Editing a nanobody against molybdopterin synthase

The target is molybdopterin synthase from Methanosarcinales archaeon ANME-1 ERB7.

Target sequence: MITEQDISIDGAVRAMKKSDIGAIVTFIGAVRADEGLKGMAVEIKDNAQAELEQLKRDAVDTFDIEAVEIIHRHGLLEVGDDIVAILVGAKHRTEAFRACEYLIDLLRINETIRLKELR

Starting nanobody, numbered sequentially along the chain: QVQLQESGGGLVQPGGSLRLSCAASGTKSMLYTVGWYRQAPGKERELVASIFRSGRILYAESVEGRFTISRDNVKNTLYLQMNSLKPEDTAMYYCRDQVLGSWGQGTQVTVSS

Folding the sequences together gives this model.
Amino acid sequence: MITEQDISIDGAVRAMKKSDIGAIVTFIGAVRADEGLKGMAVEIKDNAQAELEQLKRDAVDTFDIEAVEIIHRHGLLEVGDDIVAILVGAKHRTEAFRACEYLIDLLRINETIRLKELR
Amino acid sequence: QVQLQESGGGLVQPGGSLRLSCAASGTKSMLYTVGWYRQAPGKERELVASIFRSGRILYAESVEGRFTISRDNVKNTLYLQMNSLKPEDTAMYYCRDQVLGSWGQGTQVTVSS
Repeated sequence: MITEQDISIDGAVRAMKKSDIGAIVTFIGAVRADEGLKGMAVEIKDNAQAELEQLKRDAVDTFDIEAVEIIHRHGLLEVGDDIVAILVGAKHRTEAFRACEYLIDLLRINETIRLKELR
Repeated sequence: QVQLQESGGGLVQPGGSLRLSCAASGTKSMLYTVGWYRQAPGKERELVASIFRSGRILYAESVEGRFTISRDNVKNTLYLQMNSLKPEDTAMYYCRDQVLGSWGQGTQVTVSS
């Protein structure tokens, strides 16, 4: 899901809970207060939503996991704003951690969503 | 447990080419969703290219058009063809089996004039 709105982590976690999910791993990426950094511009291409859904399918096809959610903001962000949340639900924690780490890596190389530092 | 061994690194001039190989051995796993990572001195390890179980391929923007990932499922070998090499490609290159989280020992690529 791509949105301009703030990310509700509690809402996303509650929406993922199911009886067959024993672990939920959450990654939150935020704009850091680096020296000289004033904010972040997040630009998206027309196919960004479709590519996010494909990455979720790739994770489910690769790992033994039950659910994946990716919430990515776009537009102009300030220092301290959340950029992205990745949630992975699985029966056991190892698969959830592995899939979450891989999704982070995939998003960093994803060309349909571009992060530009504003200095 | 899968054992991964990278090879094919070396010293090359800017504009040159190298072909990396990652041979997999072990008791059970085949490389279905696998990737190449690199780590330059003082930097975090970063994903360079991934090939999914489906055959879908993704590249980091910094290498797209210059690098080609491929695999041979019969030989359990992953490849990275690196063309038009630049000094910023200098790093230790690792292959990884994403399902098992296994890493190879790495192979050094150095691009310098």

All structures and binding effects described here are computed, and none has been checked by experiment.

The first variant, L100G in CDR3, is predicted to improve binding. The binder's Leu100 hydrogen bonds to target Arg98 through the backbone, and glycine keeps that bond, so the leucine side chain appears dispensable. Elsewhere, binder Arg53 comes to rest against target Asp61. This variant becomes the template, the design on which further edits are made.

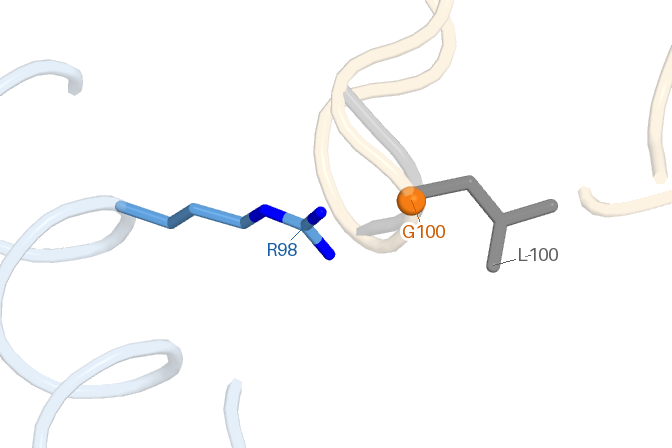
L100G beside target Arg98, with the old side chain in gray, the new one in orange and target residues in blue. The close-ups each come from a single predicted structure, whose polar contacts are dashed; the text goes by what most predictions agree on, which may be fewer bonds.

With Q98F, also in CDR3, predicted affinity decreases sharply. Phenylalanine lies against target Tyr102 as glutamine did, but binder Ser50 loses its hydrogen bond to that tyrosine and binder Arg53 leaves target Asp61. The ring may unsettle its neighbors in this setting, and the template keeps Gln98.

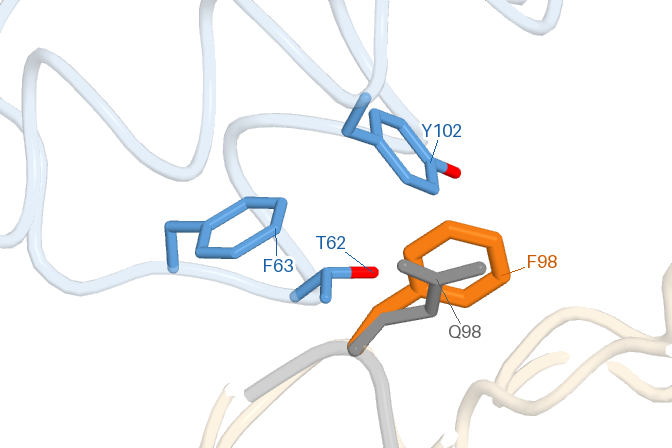
Q98F with target Thr62, Phe63 and Tyr102.

L58R in CDR2 is predicted to be very damaging. The binder's Leu58 only grazes target Glu51, Leu55, Leu106 and Ile109, whereas arginine forms a salt bridge with Glu51 and packs against Leu106. The only contact lost elsewhere is between binder Arg53 and target Asp61, which hardly explains so large a drop. The edit is set aside.

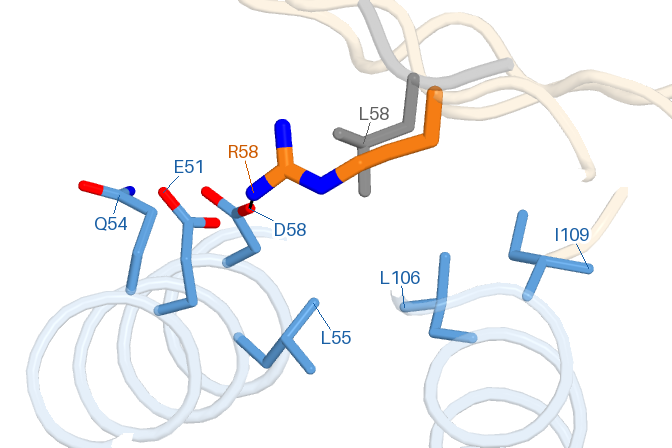
L58R among target Glu51, Gln54, Leu55, Asp58, Leu106 and Ile109.

R96Y, at the base of CDR3, greatly reduces predicted binding. The binder's Arg96 forms a salt bridge with target Glu101, which a neutral tyrosine cannot reproduce. The variant has no reliable modeled placement on the target, so the role of that charge is only an inference. Arg96 stays.

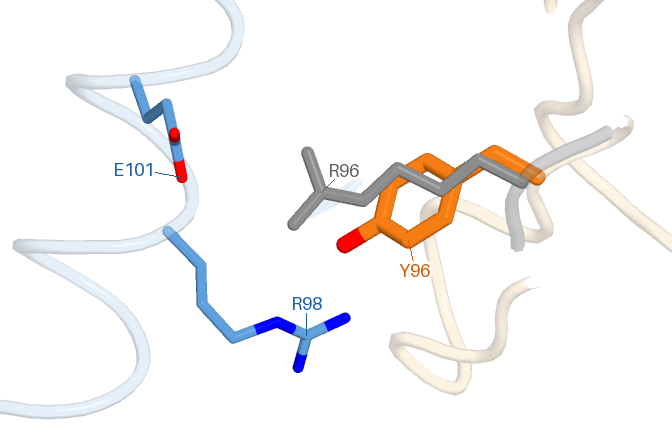
R96Y near target Arg98 and Glu101.

S50F in CDR2 is predicted to impair binding severely. Serine's hydrogen bond to target Tyr102 gives way to ring packing against Tyr102 and Leu106, and binder Leu58 reaches target Ile109. However, binder Thr33 and Phe52 both lose their packing on Tyr102, and Thr33 loses its hydrogen bond to target Thr62. The ring seems to crowd out existing contacts, and serine is retained.

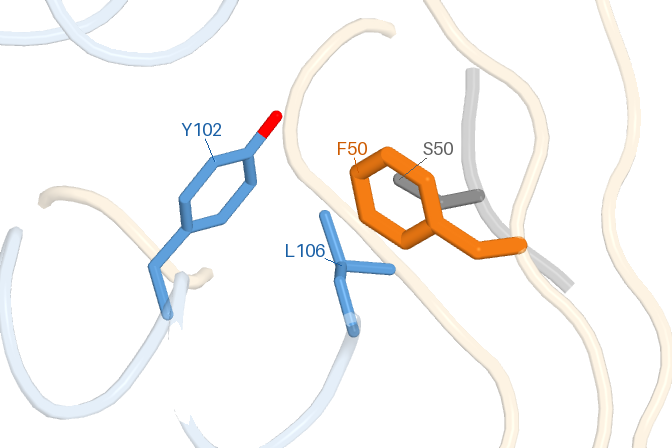
S50F next to target Tyr102 and Leu106.

For L58H+V99Y, predicted affinity decreases, and the nanobody docks in a different pose. Binder His58 now touches target Lys38, Leu118 and Arg119. Binder Tyr99 gives up valine's backbone hydrogen bond to target Arg98, and instead packs against and hydrogen bonds with target Gln5 and Asp6. Neither edit can be blamed individually, and neither is kept.

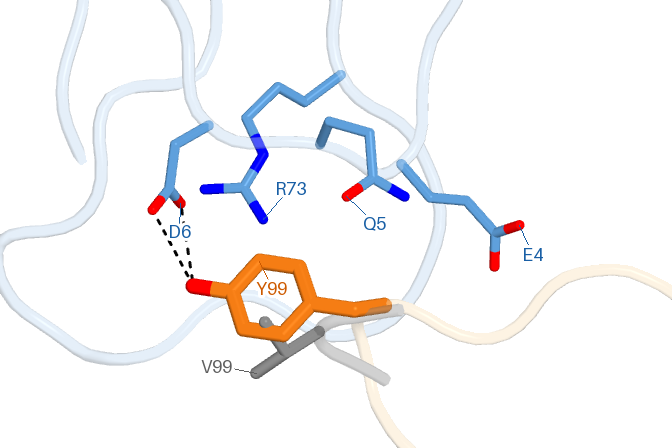
V99Y with target Glu4, Gln5, Asp6 and Arg73, the old binder superimposed on the new pose.

S50T is predicted to be strongly harmful. Threonine adds only a methyl group, yet it loses the hydrogen bond to target Tyr102 and merely brushes Leu106. Binder Thr33, Arg53 and Val99 lose contacts with target Thr62, Asp61 and Arg98, respectively, and binder Arg96 ends up near the similarly charged target Arg98. Even a small branch may be awkward here, so the template is unchanged.

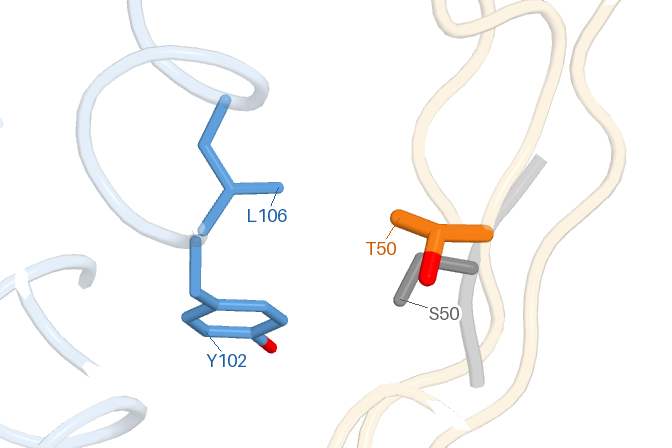
S50T alongside target Tyr102 and Leu106.

Predicted binding is greatly reduced by F52K in CDR2. The binder's Phe52 packs against target Asp58, Tyr102 and Leu106, while the lysine variant yields no trustworthy pose. A charge may be poorly accommodated on this partly hydrophobic patch, even with an aspartate nearby. The edit is dropped.

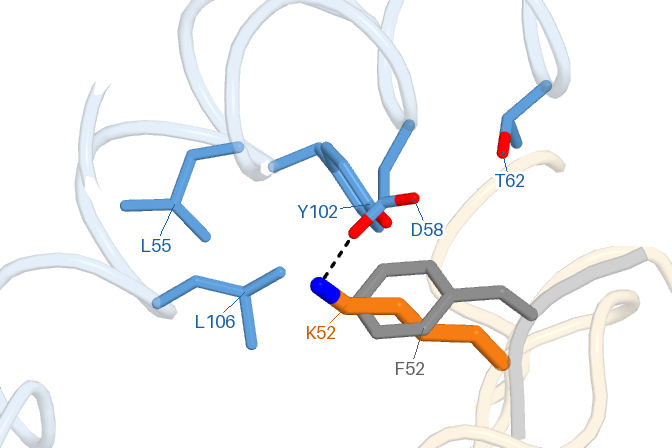
F52K with target Leu55, Asp58, Thr62, Tyr102 and Leu106.

F52T is predicted to be advantageous. Threonine retains only the packing against target Asp58. Also gone are the salt bridge from binder Glu44 to target Arg108, the hydrogen bond from binder Ser50 to target Tyr102 and the contact of binder Arg53 with target Asp61, while binder Arg96 approaches target Arg98. These contacts do not explain the gain, though a compact, neutral residue may simply fit more easily. Thr52 enters the template.

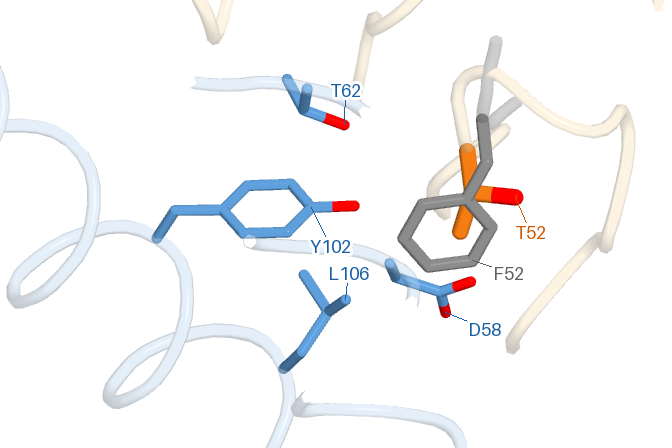
F52T with target Asp58, Thr62, Tyr102 and Leu106.

S50G causes a large decrease in predicted affinity. In this template, binder Ser50 makes only glancing contact with target Leu106, yet without its side chain no dependable pose emerges. Since phenylalanine and threonine also fare badly, serine may matter for its size or for supporting the local structure, beyond any bond to the target. It stays.

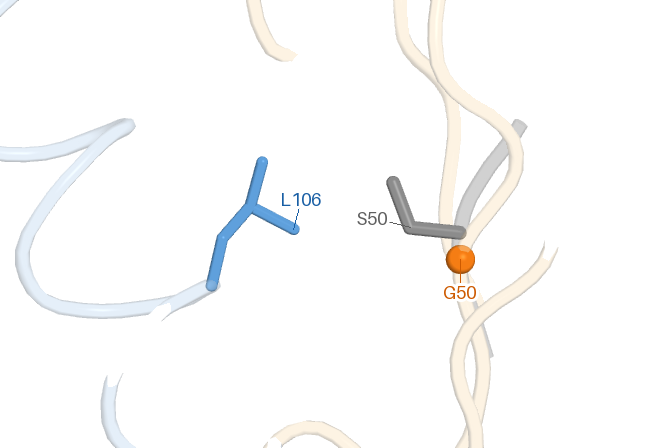
S50G near target Leu106.

G100S is predicted to be helpful. The binder's Gly100 has only marginal contact with target Arg98 in this template, and serine restores the backbone hydrogen bond. Binder Glu44 regains its salt bridge with target Arg108, and binder Arg96 no longer sits close to target Arg98. Serine may steady the loop better than glycine without leucine's bulk, and it is carried forward.

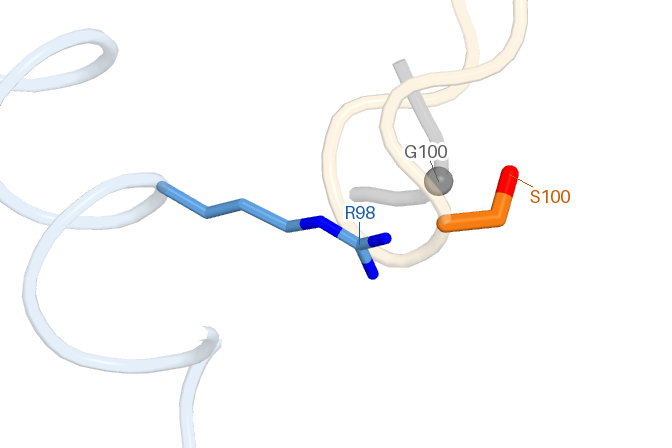
G100S beside target Arg98.

R53E in CDR2 is predicted to impair binding. Both arginine and glutamate pack against target Asp61, so the contacts reveal little. Replacing a positive charge with a negative one beside an aspartate is a plausible cause, and the template keeps Arg53.

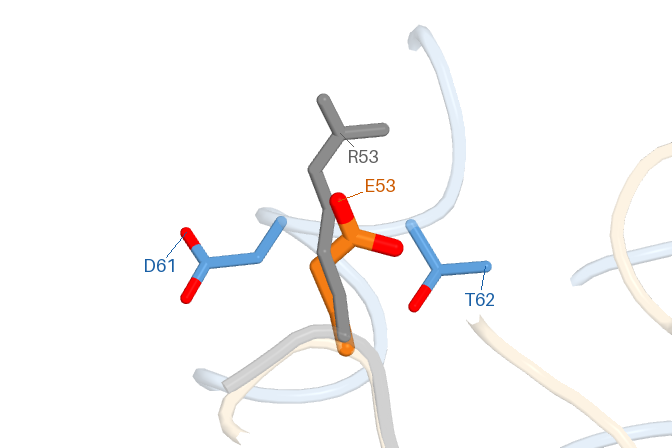
R53E with target Asp61 and Thr62.

With R96P, predicted binding is reduced. Proline makes no lasting contact with the target, so the salt bridge to target Glu101 disappears. Binder Thr33 stops packing against target Thr62 and Tyr102, and binder Glu44 loses target Arg108. New contacts from binder Val34, Arg53 and Leu58 to target Tyr102, the Asp61 backbone and Ile109, respectively, apparently do not compensate. As with tyrosine, the result suggests that arginine is valuable here, and it remains.

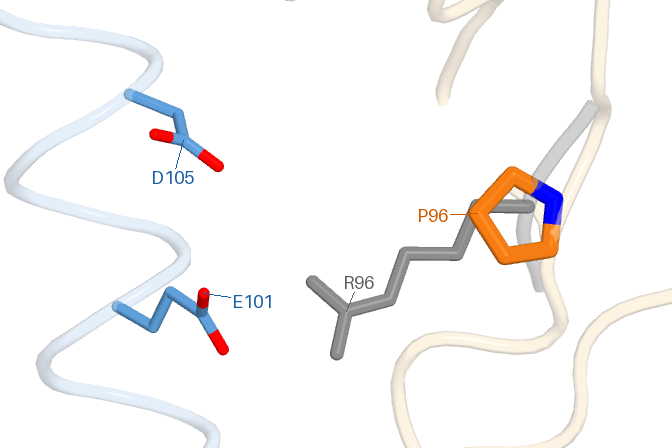
R96P near target Glu101 and Asp105.

T52E is predicted to be highly damaging. Glutamate packs against and hydrogen bonds to target Tyr102, but it puts a negative charge beside target Asp58, where threonine simply packed. Binder Thr33 also loses its contact with Tyr102. Taken with the lysine result, this suggests that long, charged side chains of either sign suit the position poorly. Thr52 is retained.

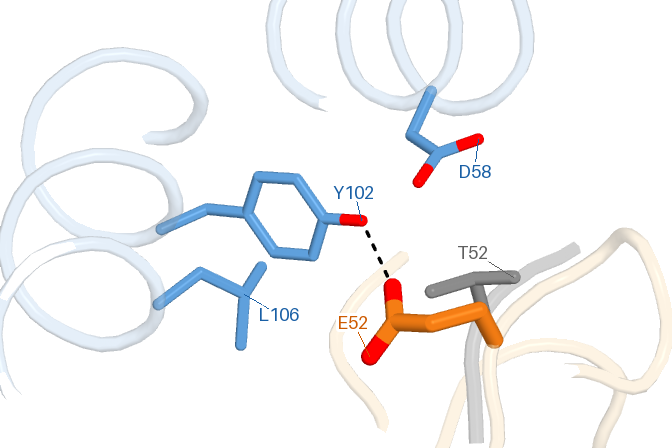
T52E with target Asp58, Tyr102 and Leu106.

With L58R+Q98F, predicted affinity increases. Binder Arg58 keeps leucine's packing against target Leu106 and adds salt bridges to target Glu51 and Asp58, while binder Phe98 takes over glutamine's contact with target Tyr102. Binder Arg56 trades its salt bridge with Glu51 for a hydrogen bond to target Gln54. Each edit alone was predicted to be very harmful on the earlier template, which had Phe52 and Gly100. The smaller Thr52 may leave room for them, or they may depend on each other, but these variants cannot separate the possibilities. Both join the template.

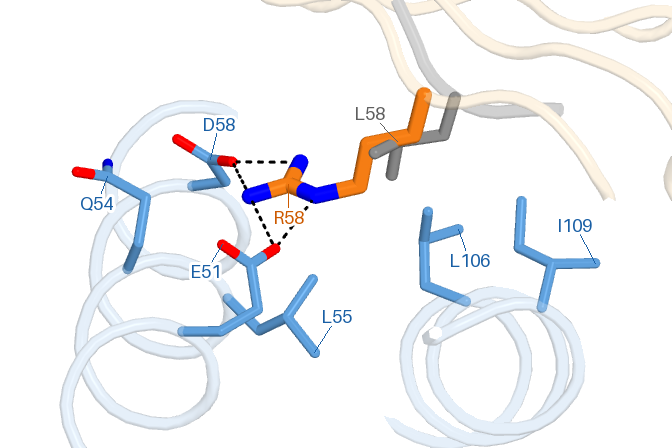
L58R among target Glu51, Gln54, Leu55, Asp58, Leu106 and Ile109.

S54K in CDR2 leaves predicted binding essentially unchanged. The binder's Ser54 has no consistent contact, and lysine gains a salt bridge with target Asp61. Meanwhile, binder Arg58 loses its bridge to target Glu51, so the two changes may cancel. The template keeps Ser54.

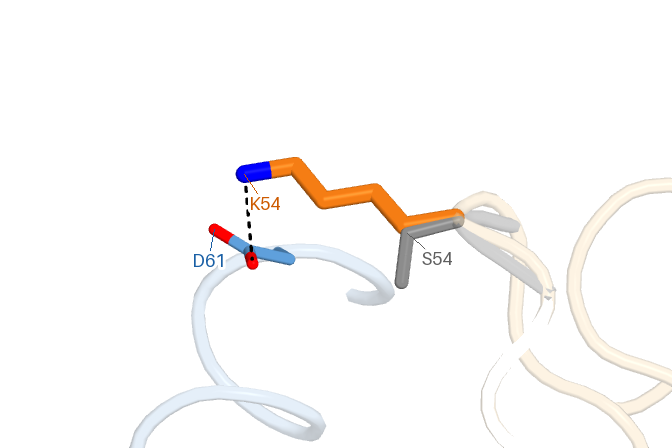
S54K beside target Asp61.

R58Y is predicted to be tolerated, with no clear gain or loss. Tyrosine gives up arginine's two salt bridges, but it packs against target Leu55, Asp58 and Leu106 and hydrogen bonds to Asp58. A positive charge therefore seems optional if the side chain can cover the hydrophobic patch and offer the aspartate a polar partner. Arg58 stays.

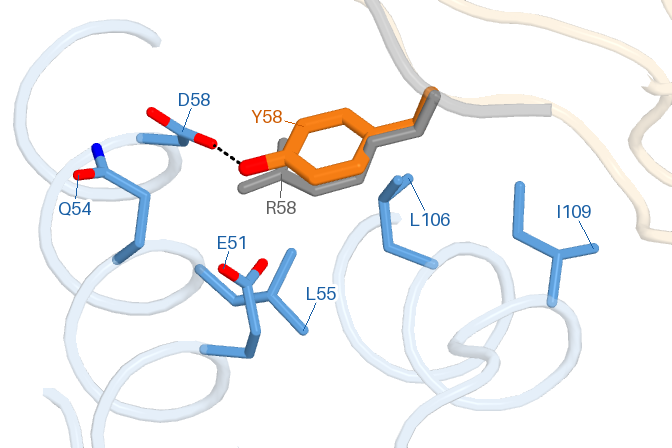
R58Y among target Glu51, Gln54, Leu55, Asp58, Leu106 and Ile109.

The best design overall carries F52T+L58R+Q98F+L100S. Its predicted binding is greatly improved over the starting nanobody, and its interface is modeled with confidence.

Final sequence: QVQLQESGGGLVQPGGSLRLSCAASGTKSMLYTVGWYRQAPGKERELVASITRSGRIRYAESVEGRFTISRDNVKNTLYLQMNSLKPEDTAMYYCRDFVSGSWGQGTQVTVSS

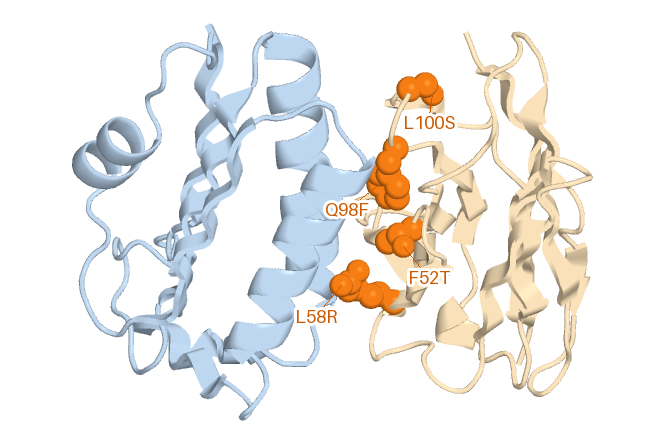
The final complex, with the target in pale blue, the binder in pale orange and side chains that differ from the start as orange spheres.

The predictions favor a binder that covers the target's helical patch of Tyr102, Leu106 and Ile109 and supplies polar partners around it. Binder Thr33 and Phe98 pack against Tyr102, and framework Leu47 and Ala60 cover Ile109, with Leu47 also reaching Leu106. Binder Thr33 and Tyr37 hydrogen bond to target Thr62 and Asp105, respectively. Of these binder positions, only 98 was varied, so the others' importance rests on modeled contacts alone.

On the acidic edges, the predictions favor arginine at binder position 96 for target Glu101, and arginine over glutamate at 53. Binder Arg56 pairs with target Asp58, helped by either arginine or tyrosine at binder position 58. Arg58 and Phe98 are favored only as a pair, in a template with Thr52 and Ser100. Position 50 does best with serine, position 52 with a compact, neutral threonine, and position 100 with a small serine whose backbone, like that of binder Val99, bonds to target Arg98.

The predictions argue against enlarging or removing the binder's Ser50 side chain, placing a long charged residue at 52, giving up Arg96, or putting acidic groups beside target Asp58 and Asp61. They also caution against judging an edit by its new contacts alone, since an added salt bridge or ring often comes with losses at neighboring positions.